# Mutations in a minibinder against a DUF1653 domain

The target is a DUF1653 domain-containing protein from Pseudomonadota.

Target sequence: MKIVPGIYRHYKGPLYEVLGTATHSETGELLVMYRALYGEFGLWARPAGMFEESVAHEGQTLPRFALVKAF

Starting binder sequence: SRDERLIRAIYALIEETEALIAQIKDEALRKMIEKNFNKLKAVALSKVKEKRKLGIMARNLSNAKRFVQKEVAAQ

Modelled complex:
């Protein structure tokens, strides 16, 4: 799956903005860089596989982060 | 006072951000952003009542306003 910049919704409800991806300079791992659209608008990074994974929530399998609007 | 100034800023930022959210043309996106902002608003208003973390609340609301401004401008 290609991770594009845009607004994403976490399966628990909160919104995030994906800014793009980066390659970890020491491990080569692909990271997704994203910002919370709540609280202090913190900047986060997560391995792309973990960003893309599905989760079990309230009896459903949902994407951990669902694309709302691509930029 | 500093508290009074921050409280006025918090209310102004809420009003301004809600006005900007109303300008988002995509209904589904507008509703999602509104729901997300209402959670931030509820926290900020709780802190106003407690007179705690007012500077942090104003900064959080300013960040929200800036994001919504960008969405409105991009449409």
């Amino acid at each position: 799956m290609k991770i594009v910049p845009g607004i994403y919704r976490h399966y628990k409800g909160p919104l995030y903005e994906v800014l793009g991806t980066a390659t970890h300079s020491e491990t080569g791992e692909l990271l997704v860089m994203y910002r919370a659209l709540y609280g202090e608008f913190g900047l986060w990074a997560r391995p792309a596989g973990m960003f893309e994974e599905s989760v079990a929530h309230e009896g459903q399998t949902l994407p951990r982060f669902a694309l709302v609007k691509a930029f | 006072s500093r508290d009074e100034r921050l409280i006025r800023a918090i209310y102004a930022l809420i009003e301004e951000t809600e006005a900007l959210i109303a300008q988002i043309k995509d209904e589904a996106l507008r509703k999602m952003i509104e729901k997300n902002f209402n959670k931030l608003k509820a926290v900020a208003l709780s802190k106003v009542k407690e007179k705690r973390k007012l500077g942090i609340m104003a900064r959080n609301l300013s960040n929200a306003k800036r994001f919504v401004q960008k969405e409105v401008a991009a449409q």

Every structure and change in binding described here is a prediction, not a measurement.

## Trial 1: N63→Y

N63, on the binder's third helix, rests against the target's F41. What happens when this small amide becomes a tyrosine ring?

Predicted binding is weaker than for the starting design, which is kept. Y63 still touches F41 and finds no additional partner, so the contacts do not explain the loss.

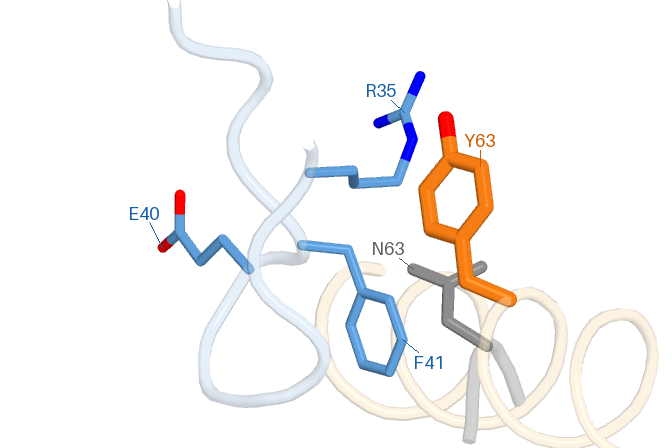
N63→Y beside target R35, E40 and F41, with the old side chain gray, the new one orange and target residues blue. Dashes in these pictures mark polar contacts in a single prediction; the text counts only contacts that most of the models share.

## Trial 2: L29→W

L29, on the binder's second helix, only grazes the target's I7, V68 and K69. How does the much larger tryptophan fare here?

The mutation is predicted to be strongly deleterious and is dropped. The binder can no longer be placed reliably on the target. The rigid indole may need more room than this position offers.

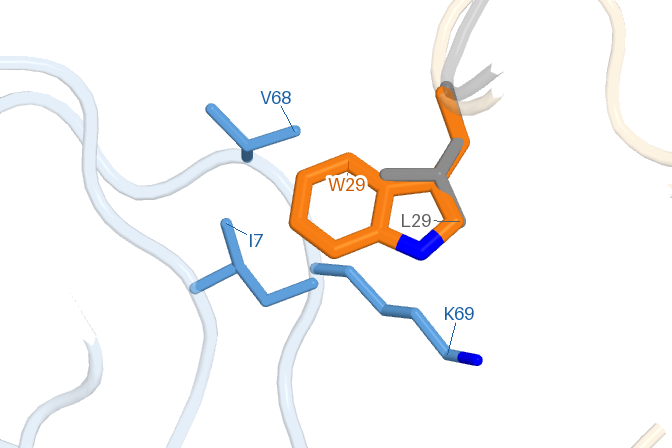
L29→W near target I7, V68 and K69, with the variant overlaid on the earlier pose.

## Trial 3: A64→I

The methyl group of binder A64, in helix 3, meets F41 in a target loop. What does a bulkier isoleucine do?

The change is predicted to be roughly neutral, so alanine stays. I64 still meets F41, but the binder shifts. Its N36, N63 and F67 gain contacts with target Y38, R35 and E17, respectively, while its M32 leaves target V68 and its N36 loses both packing and a hydrogen bond with target L15. These gains and losses plausibly cancel.

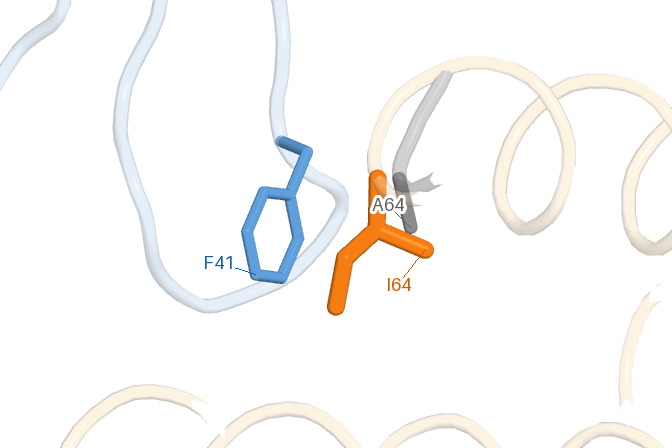
A64→I beside target F41, with the old binder overlaid on the new pose.

## Trial 4: N60→D

Binder N60, in helix 3, hydrogen-bonds to the backbone of target G39 and lies against G39 and E40. What follows when the amide becomes an acid of similar shape?

Predicted affinity decreases sharply, and no dependable pose emerges. Aspartate cannot donate a side-chain hydrogen bond as asparagine does, and it brings negative charge near E40. Either could account for the loss.

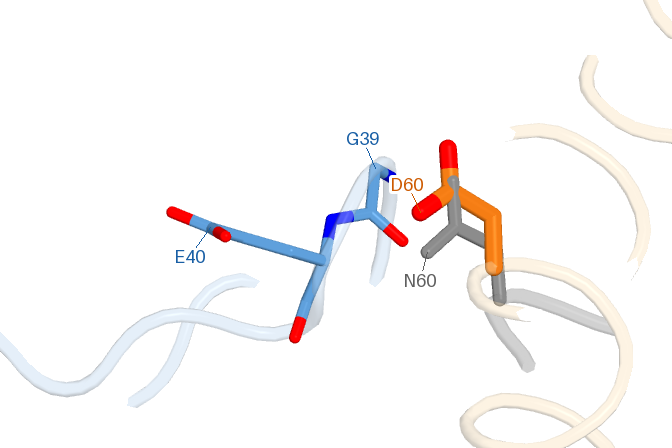
N60→D beside target G39 and E40.

## Trial 5: F67→G

The ring of binder F67, in helix 3, sits on the target's I7 and L37. What is the effect of removing the side chain?

Glycine is predicted to destabilize the complex greatly, leaving its arrangement uncertain. It offers nothing to cover these two hydrophobic residues, and its flexibility probably weakens the helix too.

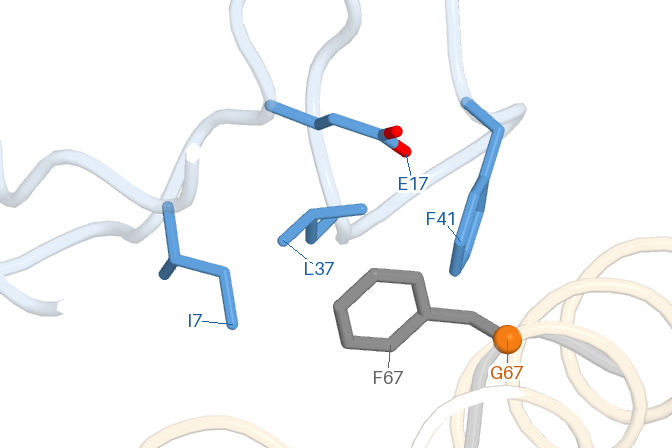
F67→G near target I7, E17, L37 and F41, with the variant overlaid on the earlier pose.

## Trial 6: F67→L

Leucine is hydrophobic and suits a helix. How does it compare with binder F67 against target I7 and L37?

Predicted binding is far weaker, with no well-defined pose. Hydrophobicity alone seems insufficient, which suggests that the reach or flat face of an aromatic ring matters.

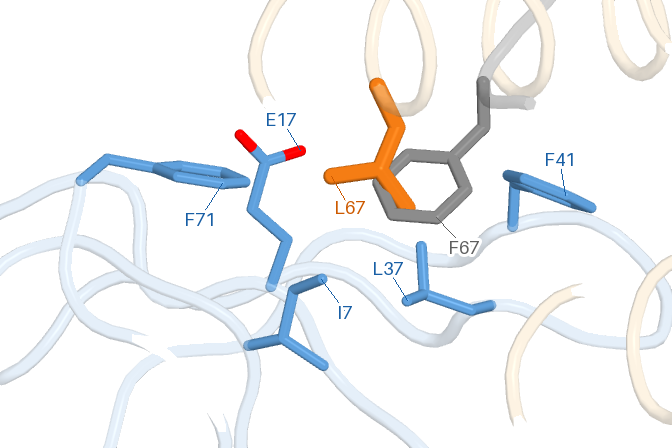
F67→L among target I7, E17, L37, F41 and F71.

## Trial 7: F67→N

What if binder F67 gives up its place on target I7 and L37 to a small, polar asparagine?

The modelled interaction gets much weaker, and the binder's placement becomes unclear. An amide is likely a poor match for aliphatic side chains, which cannot replace the hydrogen bonds it makes with water.

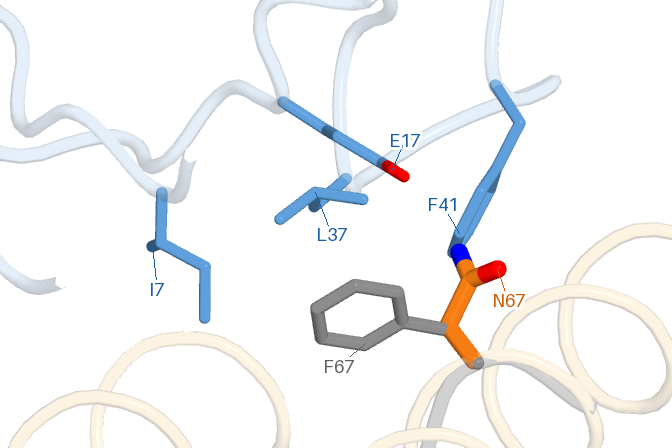
F67→N near target I7, E17, L37 and F41, with the variant superimposed on the earlier pose.

## Trial 8: N63→V

Binder N63 is a polar residue touching the nonpolar ring of target F41. How does valine do in its place?

Valine is predicted to be strongly deleterious. There is no trustworthy pose from which to read contacts, though a side chain that branches so near the backbone may sit awkwardly at this point in helix 3.

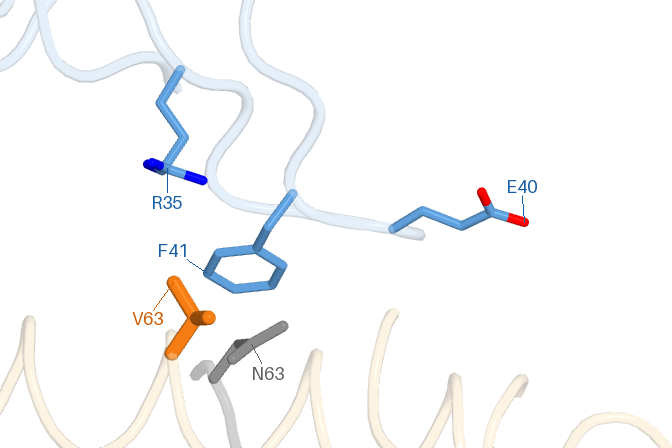
N63→V beside target R35, E40 and F41.

## Trial 9: L29→S

Binder L29 makes only glancing contact with target I7, V68 and K69. What comes of shrinking it to serine?

Predicted affinity decreases steeply, and the binder has no reliable position. Such light contacts hardly explain this. Since tryptophan also fares badly, a medium-sized hydrophobic residue may be needed to seat helix 2 or support the binder's own fold.

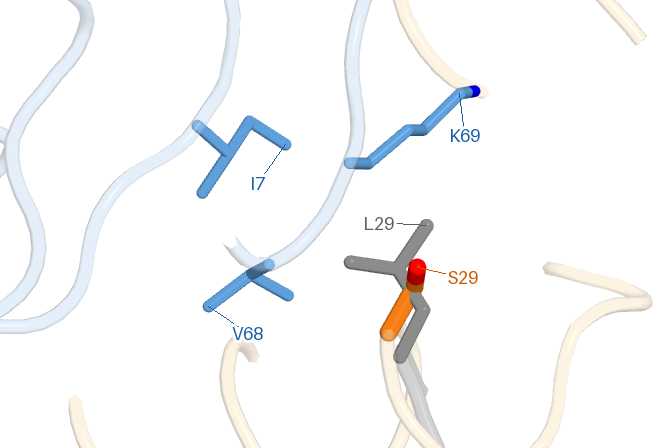
L29→S near target I7, V68 and K69, with the variant overlaid on the earlier pose.

## Trial 10: A64→L

Leucine has the same atoms as isoleucine but branches farther out. What happens when it replaces binder A64 against target F41?

It is predicted to destabilize the complex severely, and no convincing pose remains. Volume alone cannot be the reason, because isoleucine is tolerated. The space beside F41 is probably sensitive to shape.

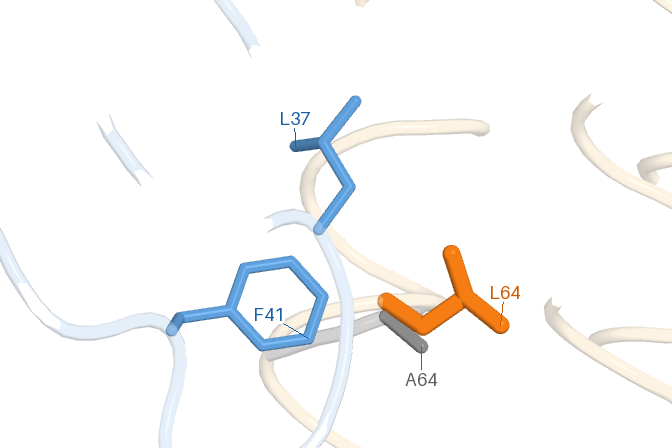
A64→L near target L37 and F41, with the variant superimposed on the earlier pose.

## Trial 11: N36→Y

Binder N36, in helix 2, hydrogen-bonds to the target backbone at L15 and L37 and also leans on L15. How does tyrosine behave there?

Predicted binding is much weaker, and the geometry of the complex is unresolved. A short amide can both donate and accept hydrogen bonds close to its helix, whereas tyrosine's hydroxyl probably lies too far out to do that job.

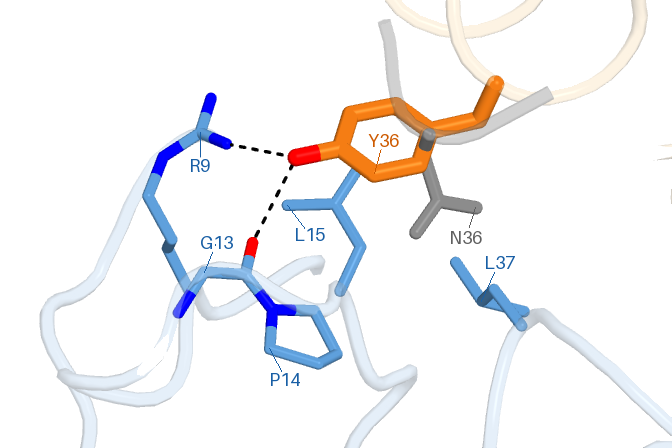
N36→Y among target R9, G13, P14, L15 and L37.

## Trial 12: F67→E

What results from swapping binder F67, which covers target I7 and L37, for a flexible, charged glutamate?

The mutation is predicted to be strongly deleterious, so the starting sequence remains the best design so far. The variant cannot be positioned with any certainty. Its carboxylate would likely be costly to bury, and target E17 nearby may repel it.

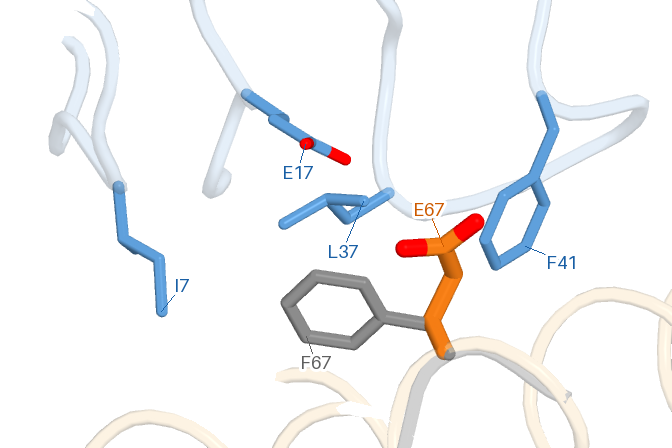
F67→E near target I7, E17, L37 and F41, with the variant overlaid on the earlier pose.

## Trial 13: E71→V

Binder E71, near the end of helix 3, forms a salt bridge with target K69 and touches target I7 and F71. What does a short, uncharged valine do here?

Predicted affinity increases, and E71→V is carried forward. V71 touches F71, without the salt bridge or the I7 contact. Binder L29, M32 and L40 gain contacts with target K69, L15 and Y38, respectively. Binder N36 loses its hydrogen bond to target L15, and binder N60 its packing against target G39.

An exposed salt bridge is often worth little, so a nonpolar neighbor for F71 and closer packing along helix 2 may outweigh the losses.

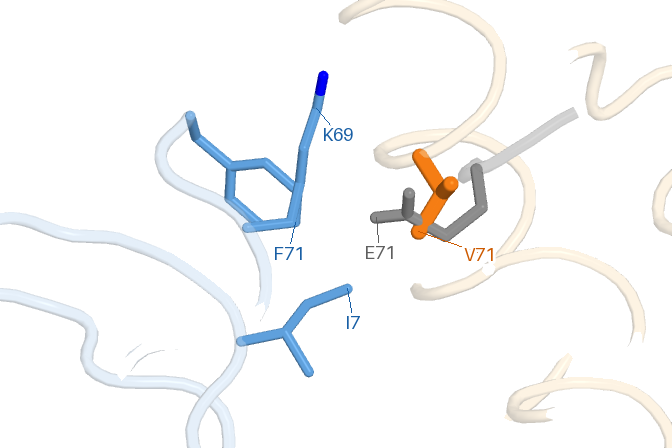
E71→V beside target I7, K69 and F71.

## Trial 14: M32→F

In the best design so far, M32 of helix 2 lies against target L15 and V68. What if its flexible chain becomes a rigid phenyl ring?

The mutation is predicted to be about neutral, and methionine stays. The binder shifts, with F32 meeting target P14, L15 and L37. Binder L29 trades target K69 for I7, and binder I33 reaches target L37. Binder N36 gains target Y38 but loses its L15 contact and its hydrogen bond to L37. One arrangement apparently substitutes for another of similar value.

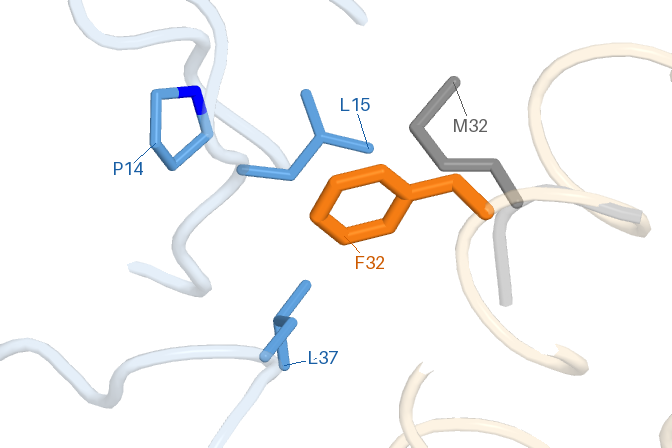
M32→F near target P14, L15 and L37, with the old binder overlaid on the new pose.

## Trial 15: N63→Y

Binder N63 still touches target F41. How does tyrosine fare at this position in the design carrying V71?

This time it is predicted to be beneficial, and it joins V71 in the best design so far. Y63 contacts both R35 and F41 of the target. Binder R59 gains a hydrogen bond to the backbone of target E40, and binder N60 moves its packing from E40 to F41. Binder I56 and F67 lose touch with target E40 and E17, respectively.

The same mutation is predicted to be deleterious in trial 1, where only binder position 71 differs. V71 may seat the helix so that the ring can also reach R35.

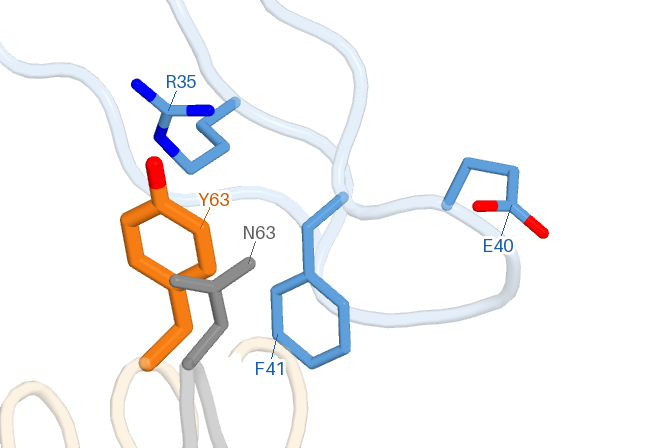
N63→Y beside target R35, E40 and F41.

## Trial 16: F67→D

With Y63 and V71 in place, binder F67 continues to rest on target I7 and L37. What is the effect of aspartate?

The modelled interaction gets far weaker, and the mutation is discarded. D67 loses both hydrophobic contacts and lies against target E17. Lost packing and repulsion between the two acids probably both contribute.

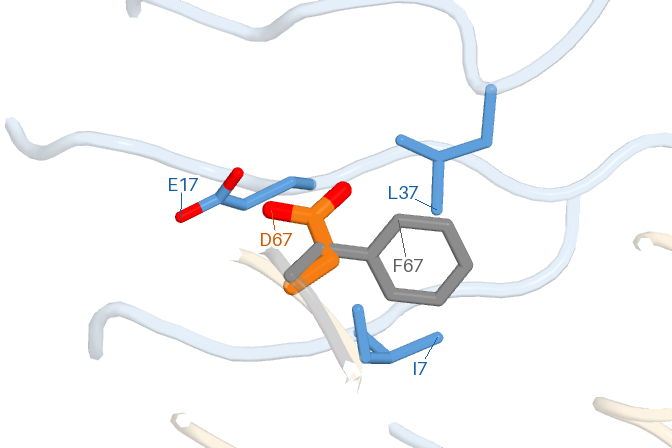
F67→D beside target I7, E17 and L37.

## Trial 17: R59→H

Binder R59, in helix 3, forms a salt bridge with target E40 and hydrogen-bonds to its backbone. How does histidine compare?

Predicted affinity decreases greatly, so arginine stays. H59 makes no consistent contact with the target, although binder F67 picks up target E17 and F71. Histidine is shorter and mostly uncharged at neutral pH, so it likely cannot hold E40 as arginine does.

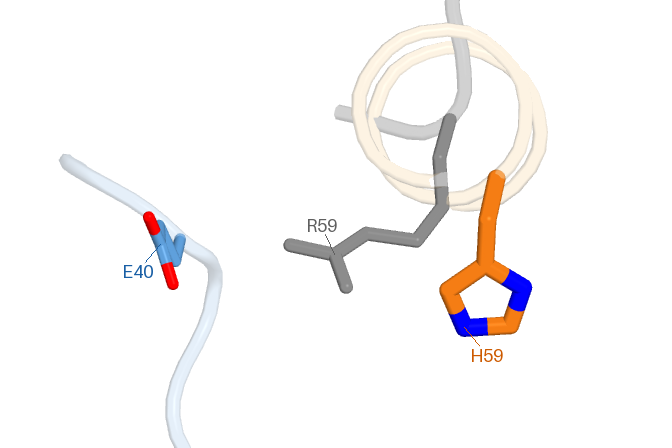
R59→H beside target E40.

## Trial 18: M32→K

Binder M32 contacts target L15 and V68. What happens with lysine, which is similarly long and flexible but ends in a positive charge?

Lysine is predicted to destabilize the complex substantially and is not kept. K32 retains L15 and hydrogen-bonds to the backbone of target G13, but leaves V68. Binder N36 loses its L15 contact and its hydrogen bond to target L37. Binder L29 moves from target K69 to I7, and binder F67 gains target E17 and F71.

The new hydrogen bond seems not to repay the cost of a charge on a nonpolar patch. Phenylalanine also leaves V68 and disturbs N36, yet it adds hydrophobic contacts and is tolerated.

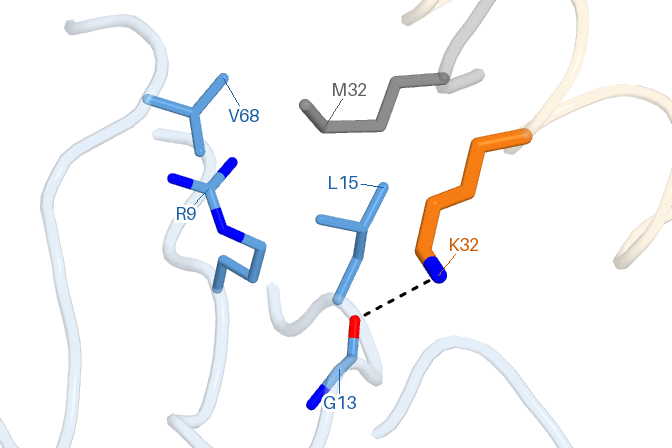
M32→K among target R9, G13, L15 and V68.

## Trial 19: F67→Y

Binder F67 lays its ring on target I7 and L37. What does adding a hydroxyl to that ring do?

Predicted binding is stronger, and the mutation is kept. Y67 preserves both contacts, and binder V71 now touches target I7 as well. Keeping the ring while tightening the packing around I7 may explain the gain, though the hydroxyl has no evident hydrogen-bond partner on the target.

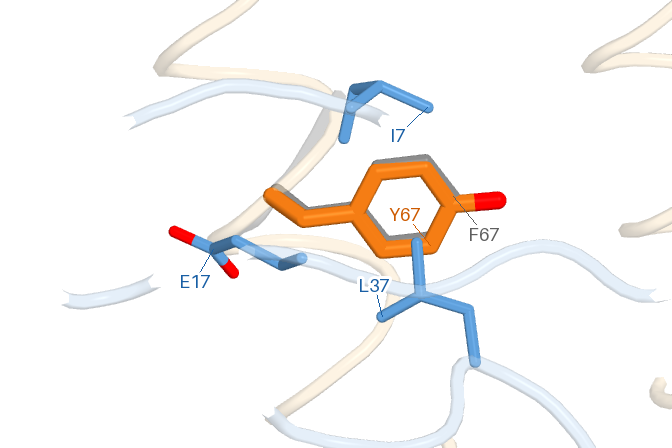
F67→Y beside target I7, E17 and L37.

## E71→V, N63→Y and F67→Y together

The best design overall carries these three mutations, all in helix 3. Its predicted binding is far stronger than that of the starting design, and its interface is modelled with confidence.

Final binder sequence: SRDERLIRAIYALIEETEALIAQIKDEALRKMIEKNFNKLKAVALSKVKEKRKLGIMARNLSYAKRYVQKVVAAQ

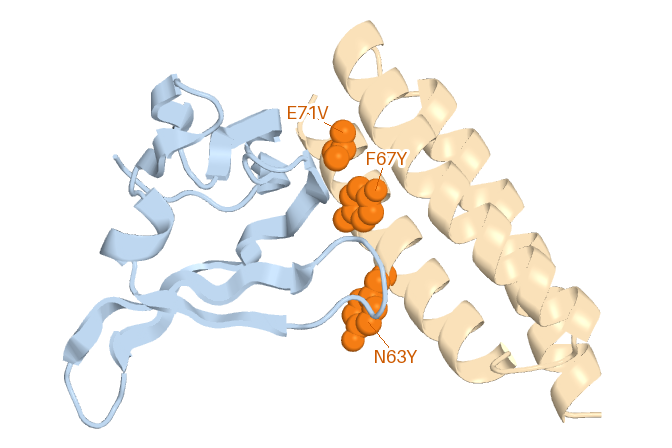
The whole final complex, with the target pale blue, the binder pale orange and the side chains from N63→Y, F67→Y and E71→V as orange spheres.

## What the predictions favor against this target

The predictions favor an aromatic ring at binder position 67, over target I7 and L37, with tyrosine ahead of phenylalanine. Glycine, leucine, asparagine and both acids fare far worse. Nearby, valine is preferred to glutamate at binder position 71, against target I7 and F71. In the final model, binder K70 and A74 also touch target F71, and K70 forms a salt bridge with target E17, but neither position is varied.

At the target loop from G39 to F41, the favored binder residues are arginine at 59 to pair with E40, asparagine at 60 to bond to the G39 backbone, and alanine at 64 against F41, where isoleucine is tolerated. Tyrosine at 63 touches target F41 and, in the final model, hydrogen-bonds to target R35, but its predicted benefit appears only alongside V71. Histidine at 59, aspartate at 60, valine at 63 and leucine at 64 are all disfavored.

On the binder's helix 2, the predictions favor leucine at 29, a hydrophobic residue at 32 against target L15, and asparagine at 36 to bond to the backbone of target L37. They argue against tryptophan or serine at 29, despite its light contact, and against lysine at 32 or tyrosine at 36.